The starting design was an 86-residue minibinder with two helices joined by a loop, lying against a helical surface of its target, a nucleotidyltransferase/DNA polymerase involved in DNA repair from Amorphus. The structures and outcomes here all come from computation, so they are plausible predictions that no measurement has verified.

Target sequence: MNDRIKRMKRLQAVQEQIGRLSEQRLSGLVQSEQELRKNEIALVTALDEATLLHGFFVEQMARRVRSLAAEADAKAAEAAVEREKLKEEKLKLKRVEETAKRIEKEYQRLMERRRLEEVVKPVRRIDASLP

Starting design: MSEELDKVLDRLAKENRKAFEKLNPKYVKLQEKLKNNPDDEEAKKKLKELQEEMDEAQKIMSRIVDKEFEEEEEEFDEEEEEEEEE

Predicted structure:
Amino acid sequence: MNDRIKRMKRLQAVQEQIGRLSEQRLSGLVQSEQELRKNEIALVTALDEATLLHGFFVEQMARRVRSLAAEADAKAAEAAVEREKLKEEKLKLKRVEETAKRIEKEYQRLMERRRLEEVVKPVRRIDASLP
Amino acid sequence: MSEELDKVLDRLAKENRKAFEKLNPKYVKLQEKLKNNPDDEEAKKKLKELQEEMDEAQKIMSRIVDKEFEEEEEEFDEEEEEEEEE
């Protein structure tokens, strides 16, 4: 029982670490998407402010805007997948925590039952002629 | 033996944490480099390689945790059922 409690606590700690790694990845994906969309908007604004652009350069800039948008959309899709994975990891952590609590409560009940059994045991002093 | 699995799990958890602490500063530096120059293909490649390394370690740890937890949960549920028969 005590070894099982120790093992469950270690599993909980490892599952927490797995979740922290997933949170870090998600944060990076969201940041990358935001930066790509910021660059996209800046380029669109530059296109709108340009008064004299050669059609060749306009086409090149428009192609880059579409590329930034597509890359941002890809990062958003990766973030959505990672967000679902993180949700599953959080549910697993909650389940591990609940199971660890159940095991710990059972251990406490067993230890209290053993204590009561020691108190109730009859005293085996047949002839106590001690000082 | 479950004591051998405990040692493997502890080693993997330490290696994963150590890898994160080593790789995270590199990851942040590469993200900043790409912020200043989004067309840096070398930085993109390095970032992808770092992420794949972290993902592989996470998959291995997750698989081991899932297996170990399922075994512990089944064993505990069987013990609970036996006690309820009283």

The binder's Leu9, Phe20, Met61 and Val65 covered a hydrophobic stripe formed by the target's Leu11, Val14, Ile18 and Leu21. Farther along the binder's second helix, Phe69 and Phe76 rested against a patch that included target Met8, Val96 and Ile103. Around these contacts, acidic binder residues paired with the target's arginines and a lysine.

The first mutant combined K35R and Q51R, and predicted binding was essentially unchanged. Near the end of the first helix, Arg35 kept the lysine's contact with target Glu35 and added a salt bridge. On the second helix, Gln51 had rested against target Arg25, and Arg51 now put two positive charges side by side. A gain and a penalty may have cancelled, though neither replacement was tested alone. The starting design remained the running best.

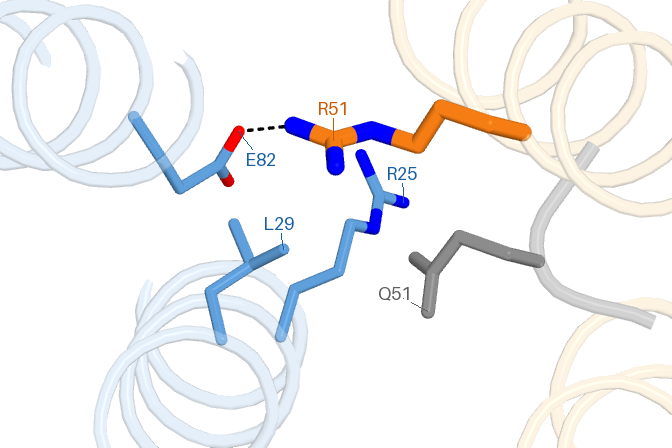
Q51R is shown near target Arg25, Leu29 and Glu82, with the old side chain in gray, the new one in orange and target residues in blue. Throughout, dashed lines are the polar contacts of just the one model drawn; the text follows the consensus of the predictions, so the two can differ.

R17N, in the first helix, was predicted to be harmless but no help. Arg17 had only grazed target Gln17, whereas asparagine sat against it and formed a hydrogen bond. Amides pair readily, but they give up bonds to water to do so, which may explain the lack of a net gain. Arg17 stayed.

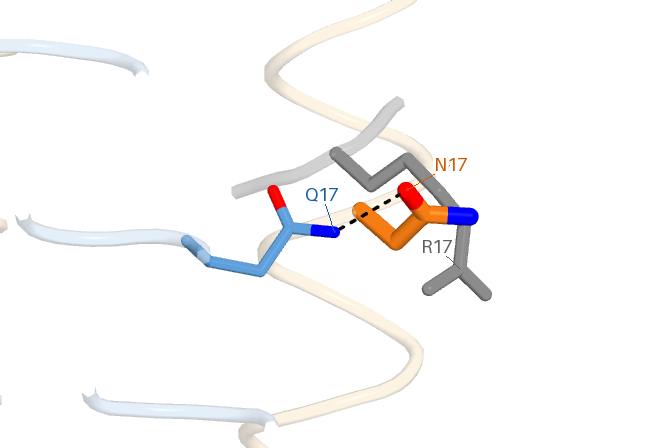
R17N is shown beside target Gln17.

With E72P, computed binding went down. Glu72, in the second helix, had formed salt bridges with target Arg4 and Arg7 while lying against Arg7 and Met8. The mutant could not be placed reliably on the target, so its contacts are unknown. Proline removes the charge and lacks the backbone NH that a helix uses for hydrogen bonding, and either could have mattered. It was discarded.

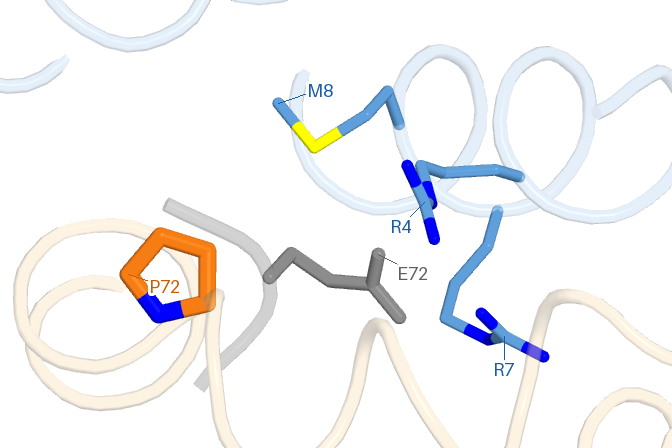
E72P is laid onto the earlier design's pose, with target Arg4, Arg7 and Met8.

The replacement Q31N was computed to be favorable. In the first helix, Gln31 had made only marginal contact with target Gly28, while Asn31 hydrogen-bonded to target Lys75. Asparagine carries the same amide on a side chain one carbon shorter, so the benefit probably came from where that group could sit. This mutant became the running best.

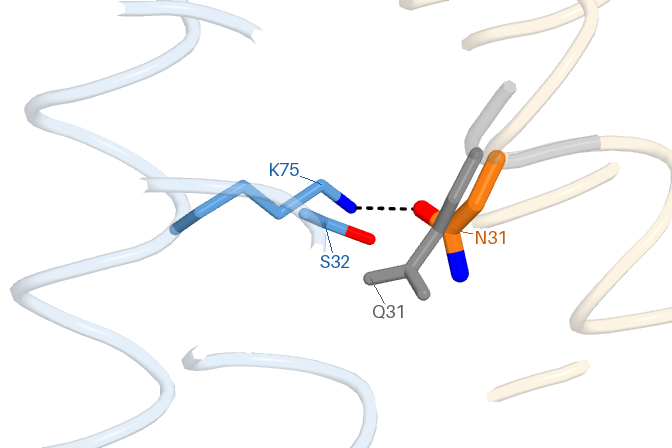
Q31N is shown with target Ser32 and Lys75, the old binder laid onto the new pose.

Predicted binding was weaker after R17H. Histidine, like the arginine before it, only brushed target Gln17. Elsewhere the model actually gained contacts, including a hydrogen bond from binder Gln58 to target Lys85, so the contacts did not explain the decline. The replacement was dropped.

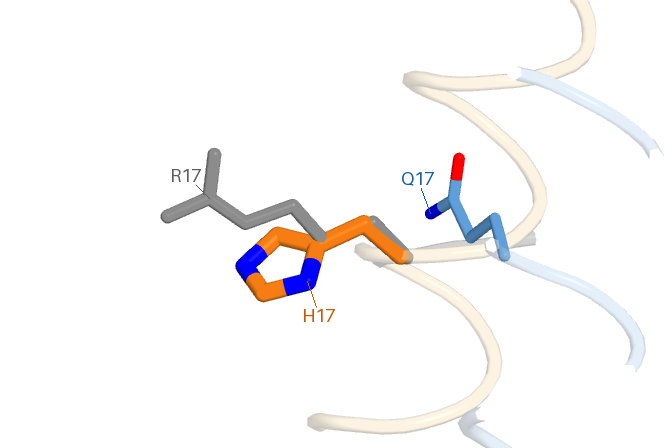
R17H is shown next to target Gln17.

Together, D55N and F76M on the second helix were expected to reduce affinity. Asp55 had formed salt bridges with target Arg25 and Lys85, and neutral Asn55 hardly engaged either. Met76 still lay against target Arg102 and Ile103 but lacked the phenylalanine's contact with Glu106. Losing the charge and losing the broad ring were both plausible costs, and this mutant could not separate them. Neither was kept.

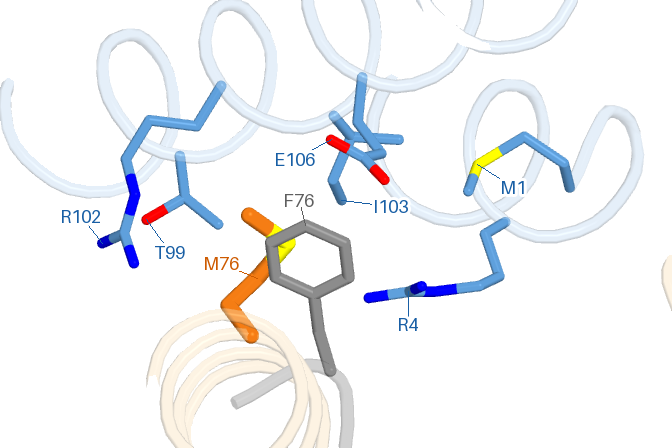
F76M is shown among target residues including Thr99, Arg102, Ile103 and Glu106.

E79L left computed binding about where it was. Glu79, late in the second helix, had a salt bridge with target Arg4, and leucine found no lasting partner. That bridge appeared dispensable, perhaps because binder Glu72 also paired with the same arginine. The running best retained Glu79.

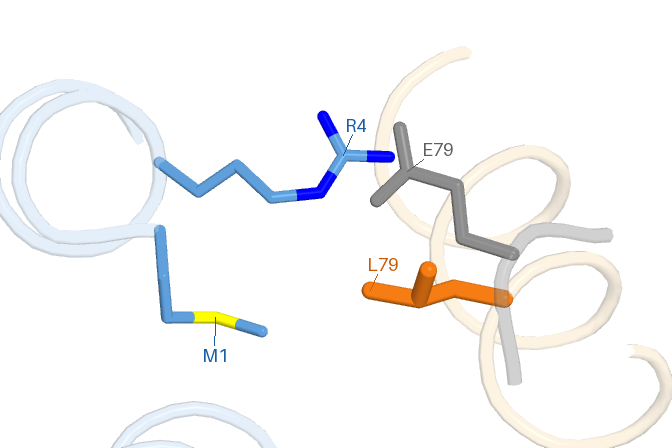
E79L is shown with target Met1 and Arg4.

Y27W, in the first helix, was predicted to be helpful. Tyrosine had only skimmed target Leu29 and Glu78, but tryptophan settled against Gly28 and Leu29 and also contacted target Arg25. A glycine leaves a shallow hollow on a helix surface, and the larger indole ring probably covered it more fully. Trp27 was carried forward with Asn31.

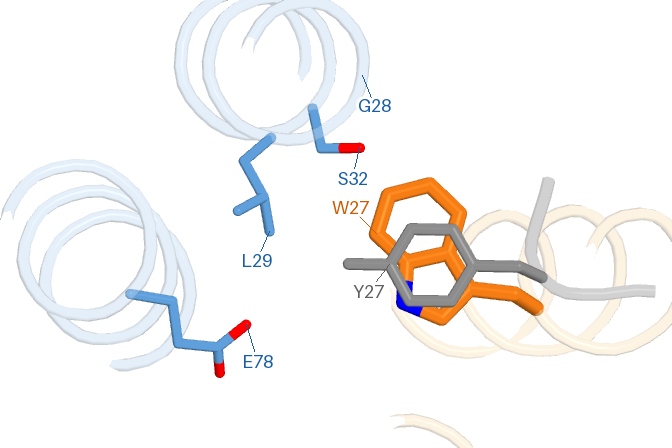
Y27W is shown with target Gly28, Leu29, Ser32 and Glu78.

When K35V and E84L were introduced together, computed binding went up. Binder Lys35 had been loosely associated with target Glu35, Leu36, Asn39 and Leu68, whereas the compact, nonpolar valine fitted against target Ser32, Glu35 and Leu36. A close approach between like charges, binder Glu32 and target Glu35, also disappeared. Position 84, near the binder's C terminus, had no persistent target contact before or after. The contacts suggest valine as the likelier cause, but its effect was not isolated. Both replacements joined the running best.

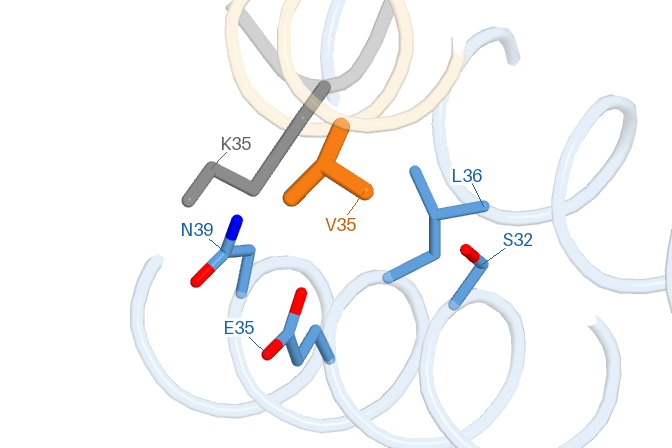
K35V is shown with target Ser32, Glu35, Leu36 and Asn39.

N24H was expected to enhance affinity. Binder Asn24 had hydrogen-bonded to target Gln24 in the starting design, but had no stable contact in the running best. Histidine laid its ring against that glutamine, and binder Glu21 and Met61 both gained contact with target Leu21, although Leu9 and Ala13 lost some contact earlier in the first helix. Sitting between binder Phe20 and Trp27, the ring may have completed a continuous aromatic face. It was kept.

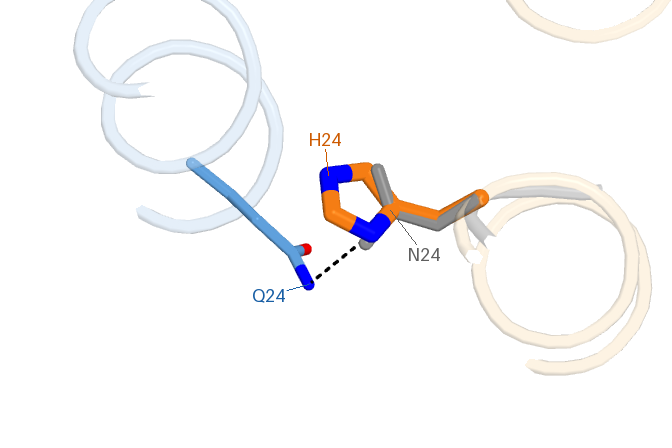
N24H is shown beside target Gln24.

The pair V65A and E75D, both in the second helix, was computed to be unfavorable. Val65 had pressed against target Val14, while alanine scarcely reached Leu11, Val14 or Gln15. Position 75 had only a glancing contact with target Arg4 as either acid. Thinner coverage of the hydrophobic stripe seems the likelier cost, though aspartate is also a poorer helix former than glutamate. The running best was unchanged.

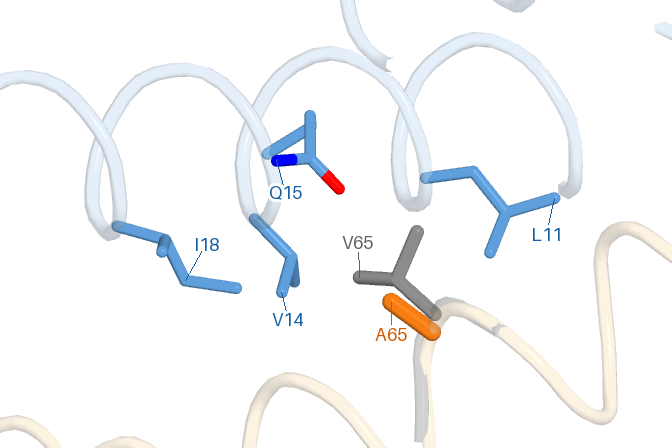
V65A is shown with target Leu11, Val14, Gln15 and Ile18.

R17H, now made in the updated running best, was predicted to be harmful. By this stage Arg17 lay against target Gln17, and histidine held no consistent contact. Binder Asp6 also lost its salt bridges to target Arg7 and Arg10, although binder Leu5 and Leu9 gained packing. Since asparagine had been tolerated earlier, histidine's two declines may reflect a poor fit of the ring more than a need for arginine's length or charge. Arg17 was retained.

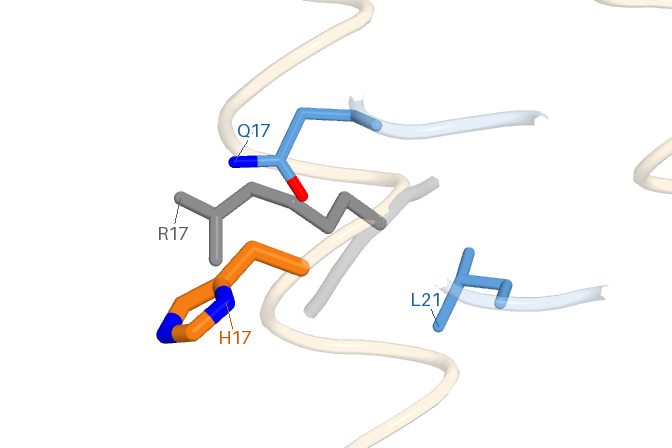
R17H is shown with target Gln17 and Leu21.

K44R made predicted binding weaker. Early in the second helix, lysine and arginine each formed a salt bridge with target Glu71. The differences lay farther away, where binder Phe20 traded contact with target Arg25 for Gln24, and other contacts came and went. These mixed shifts offered no clear explanation, and Lys44 stayed.

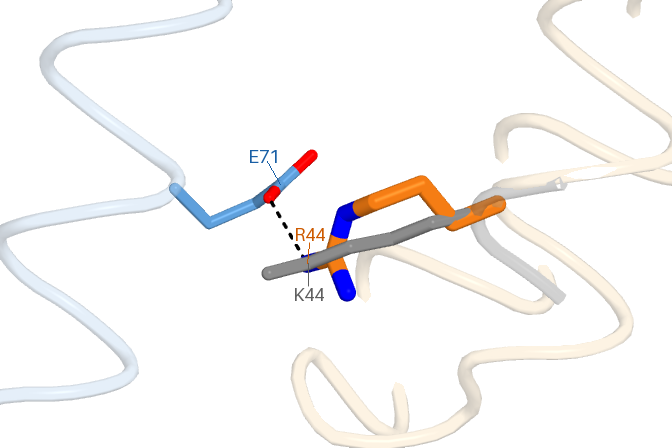
K44R is shown beside target Glu71.

Computed binding went down with D6E. Near the start of the first helix, Asp6 had bridged target Arg7 and Arg10, but glutamate made only faint contact with Arg7. Binder Glu21 and Met61 also lost their packing against target Leu21, while some polar contacts formed elsewhere. The charge was the same, so the extra carbon probably carried it out of position for the arginine pair. The replacement was not kept.

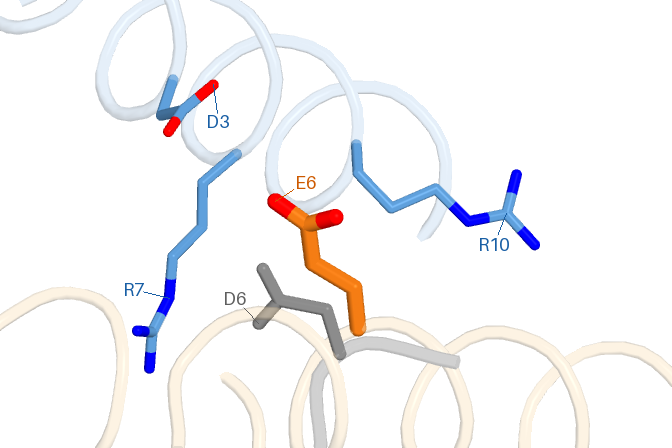
D6E is shown with target Asp3, Arg7 and Arg10.

S2A was computed to be neutral. In the running best, Ser2 in the N-terminal loop had no regular partner, and alanine came only just within reach of target Arg7. A small change at a lightly engaged chain end would be expected to matter little. The serine remained.

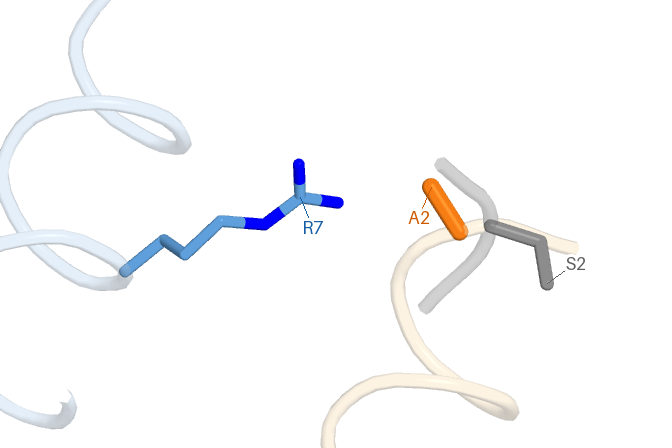
S2A is shown near target Arg7.

D39T, in the loop between the helices, was expected to reduce affinity. Asp39 had hydrogen-bonded to target Ser67, which threonine merely brushed. Binder Leu34 gained contact with target Glu71, while binder Glu21 lost its contact with target Leu21. Threonine can form hydrogen bonds too, but the carboxylate was probably a better placed acceptor for the serine hydroxyl. Asp39 was retained.

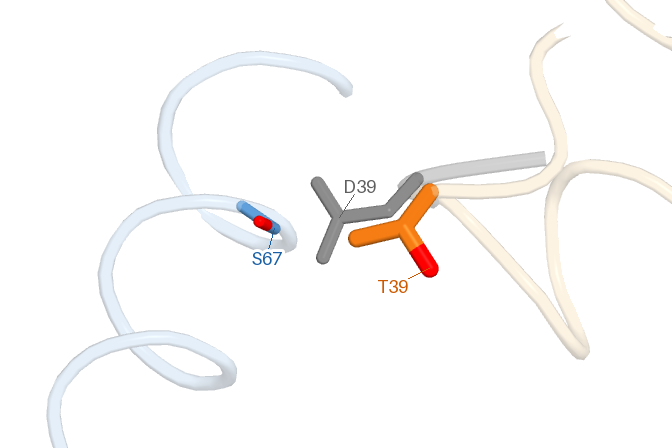
D39T is shown beside target Ser67.

The best design overall carried N24H, Y27W, Q31N, K35V and E84L. Its predicted binding was far stronger than that of the starting design, and its interface was modelled with confidence.

Final design: MSEELDKVLDRLAKENRKAFEKLHPKWVKLNEKLVNNPDDEEAKKKLKELQEEMDEAQKIMSRIVDKEFEEEEEEFDEEEEEELEE

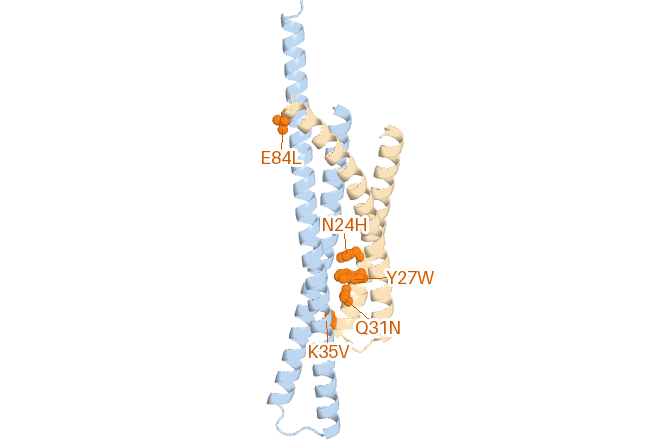
The final complex is shown with the target in pale blue, the binder in pale orange and the side chains that differ from the start as orange spheres.

For this target, the predictions favored close packing along the later part of the binder's first helix. That meant a ring at position 24 against target Gln24, a large aromatic at 27 over target Gly28 and Leu29, a short amide at 31 for target Lys75, and probably a compact hydrophobic residue at 35. Binder Phe20, Met61, Val65, Phe69 and Phe76 supplied much of the remaining nonpolar surface, and Gln58 hydrogen-bonded to target Ser22, Lys85 and Glu89, although none of these positions was tested alone.

Around that core, the favored design met the target's basic residues with acids, notably Asp6, Asp55 and Glu72, while Glu79 appeared optional. It also kept Asp39 for target Ser67 and Lys44 for target Glu71. The predictions argued against proline at 72, histidine at 17, threonine at 39, and the paired replacements that shrank Val65 or neutralized Asp55. Even preserving charge was no guarantee, since glutamate at 6 and arginine at 44 each weakened predicted binding.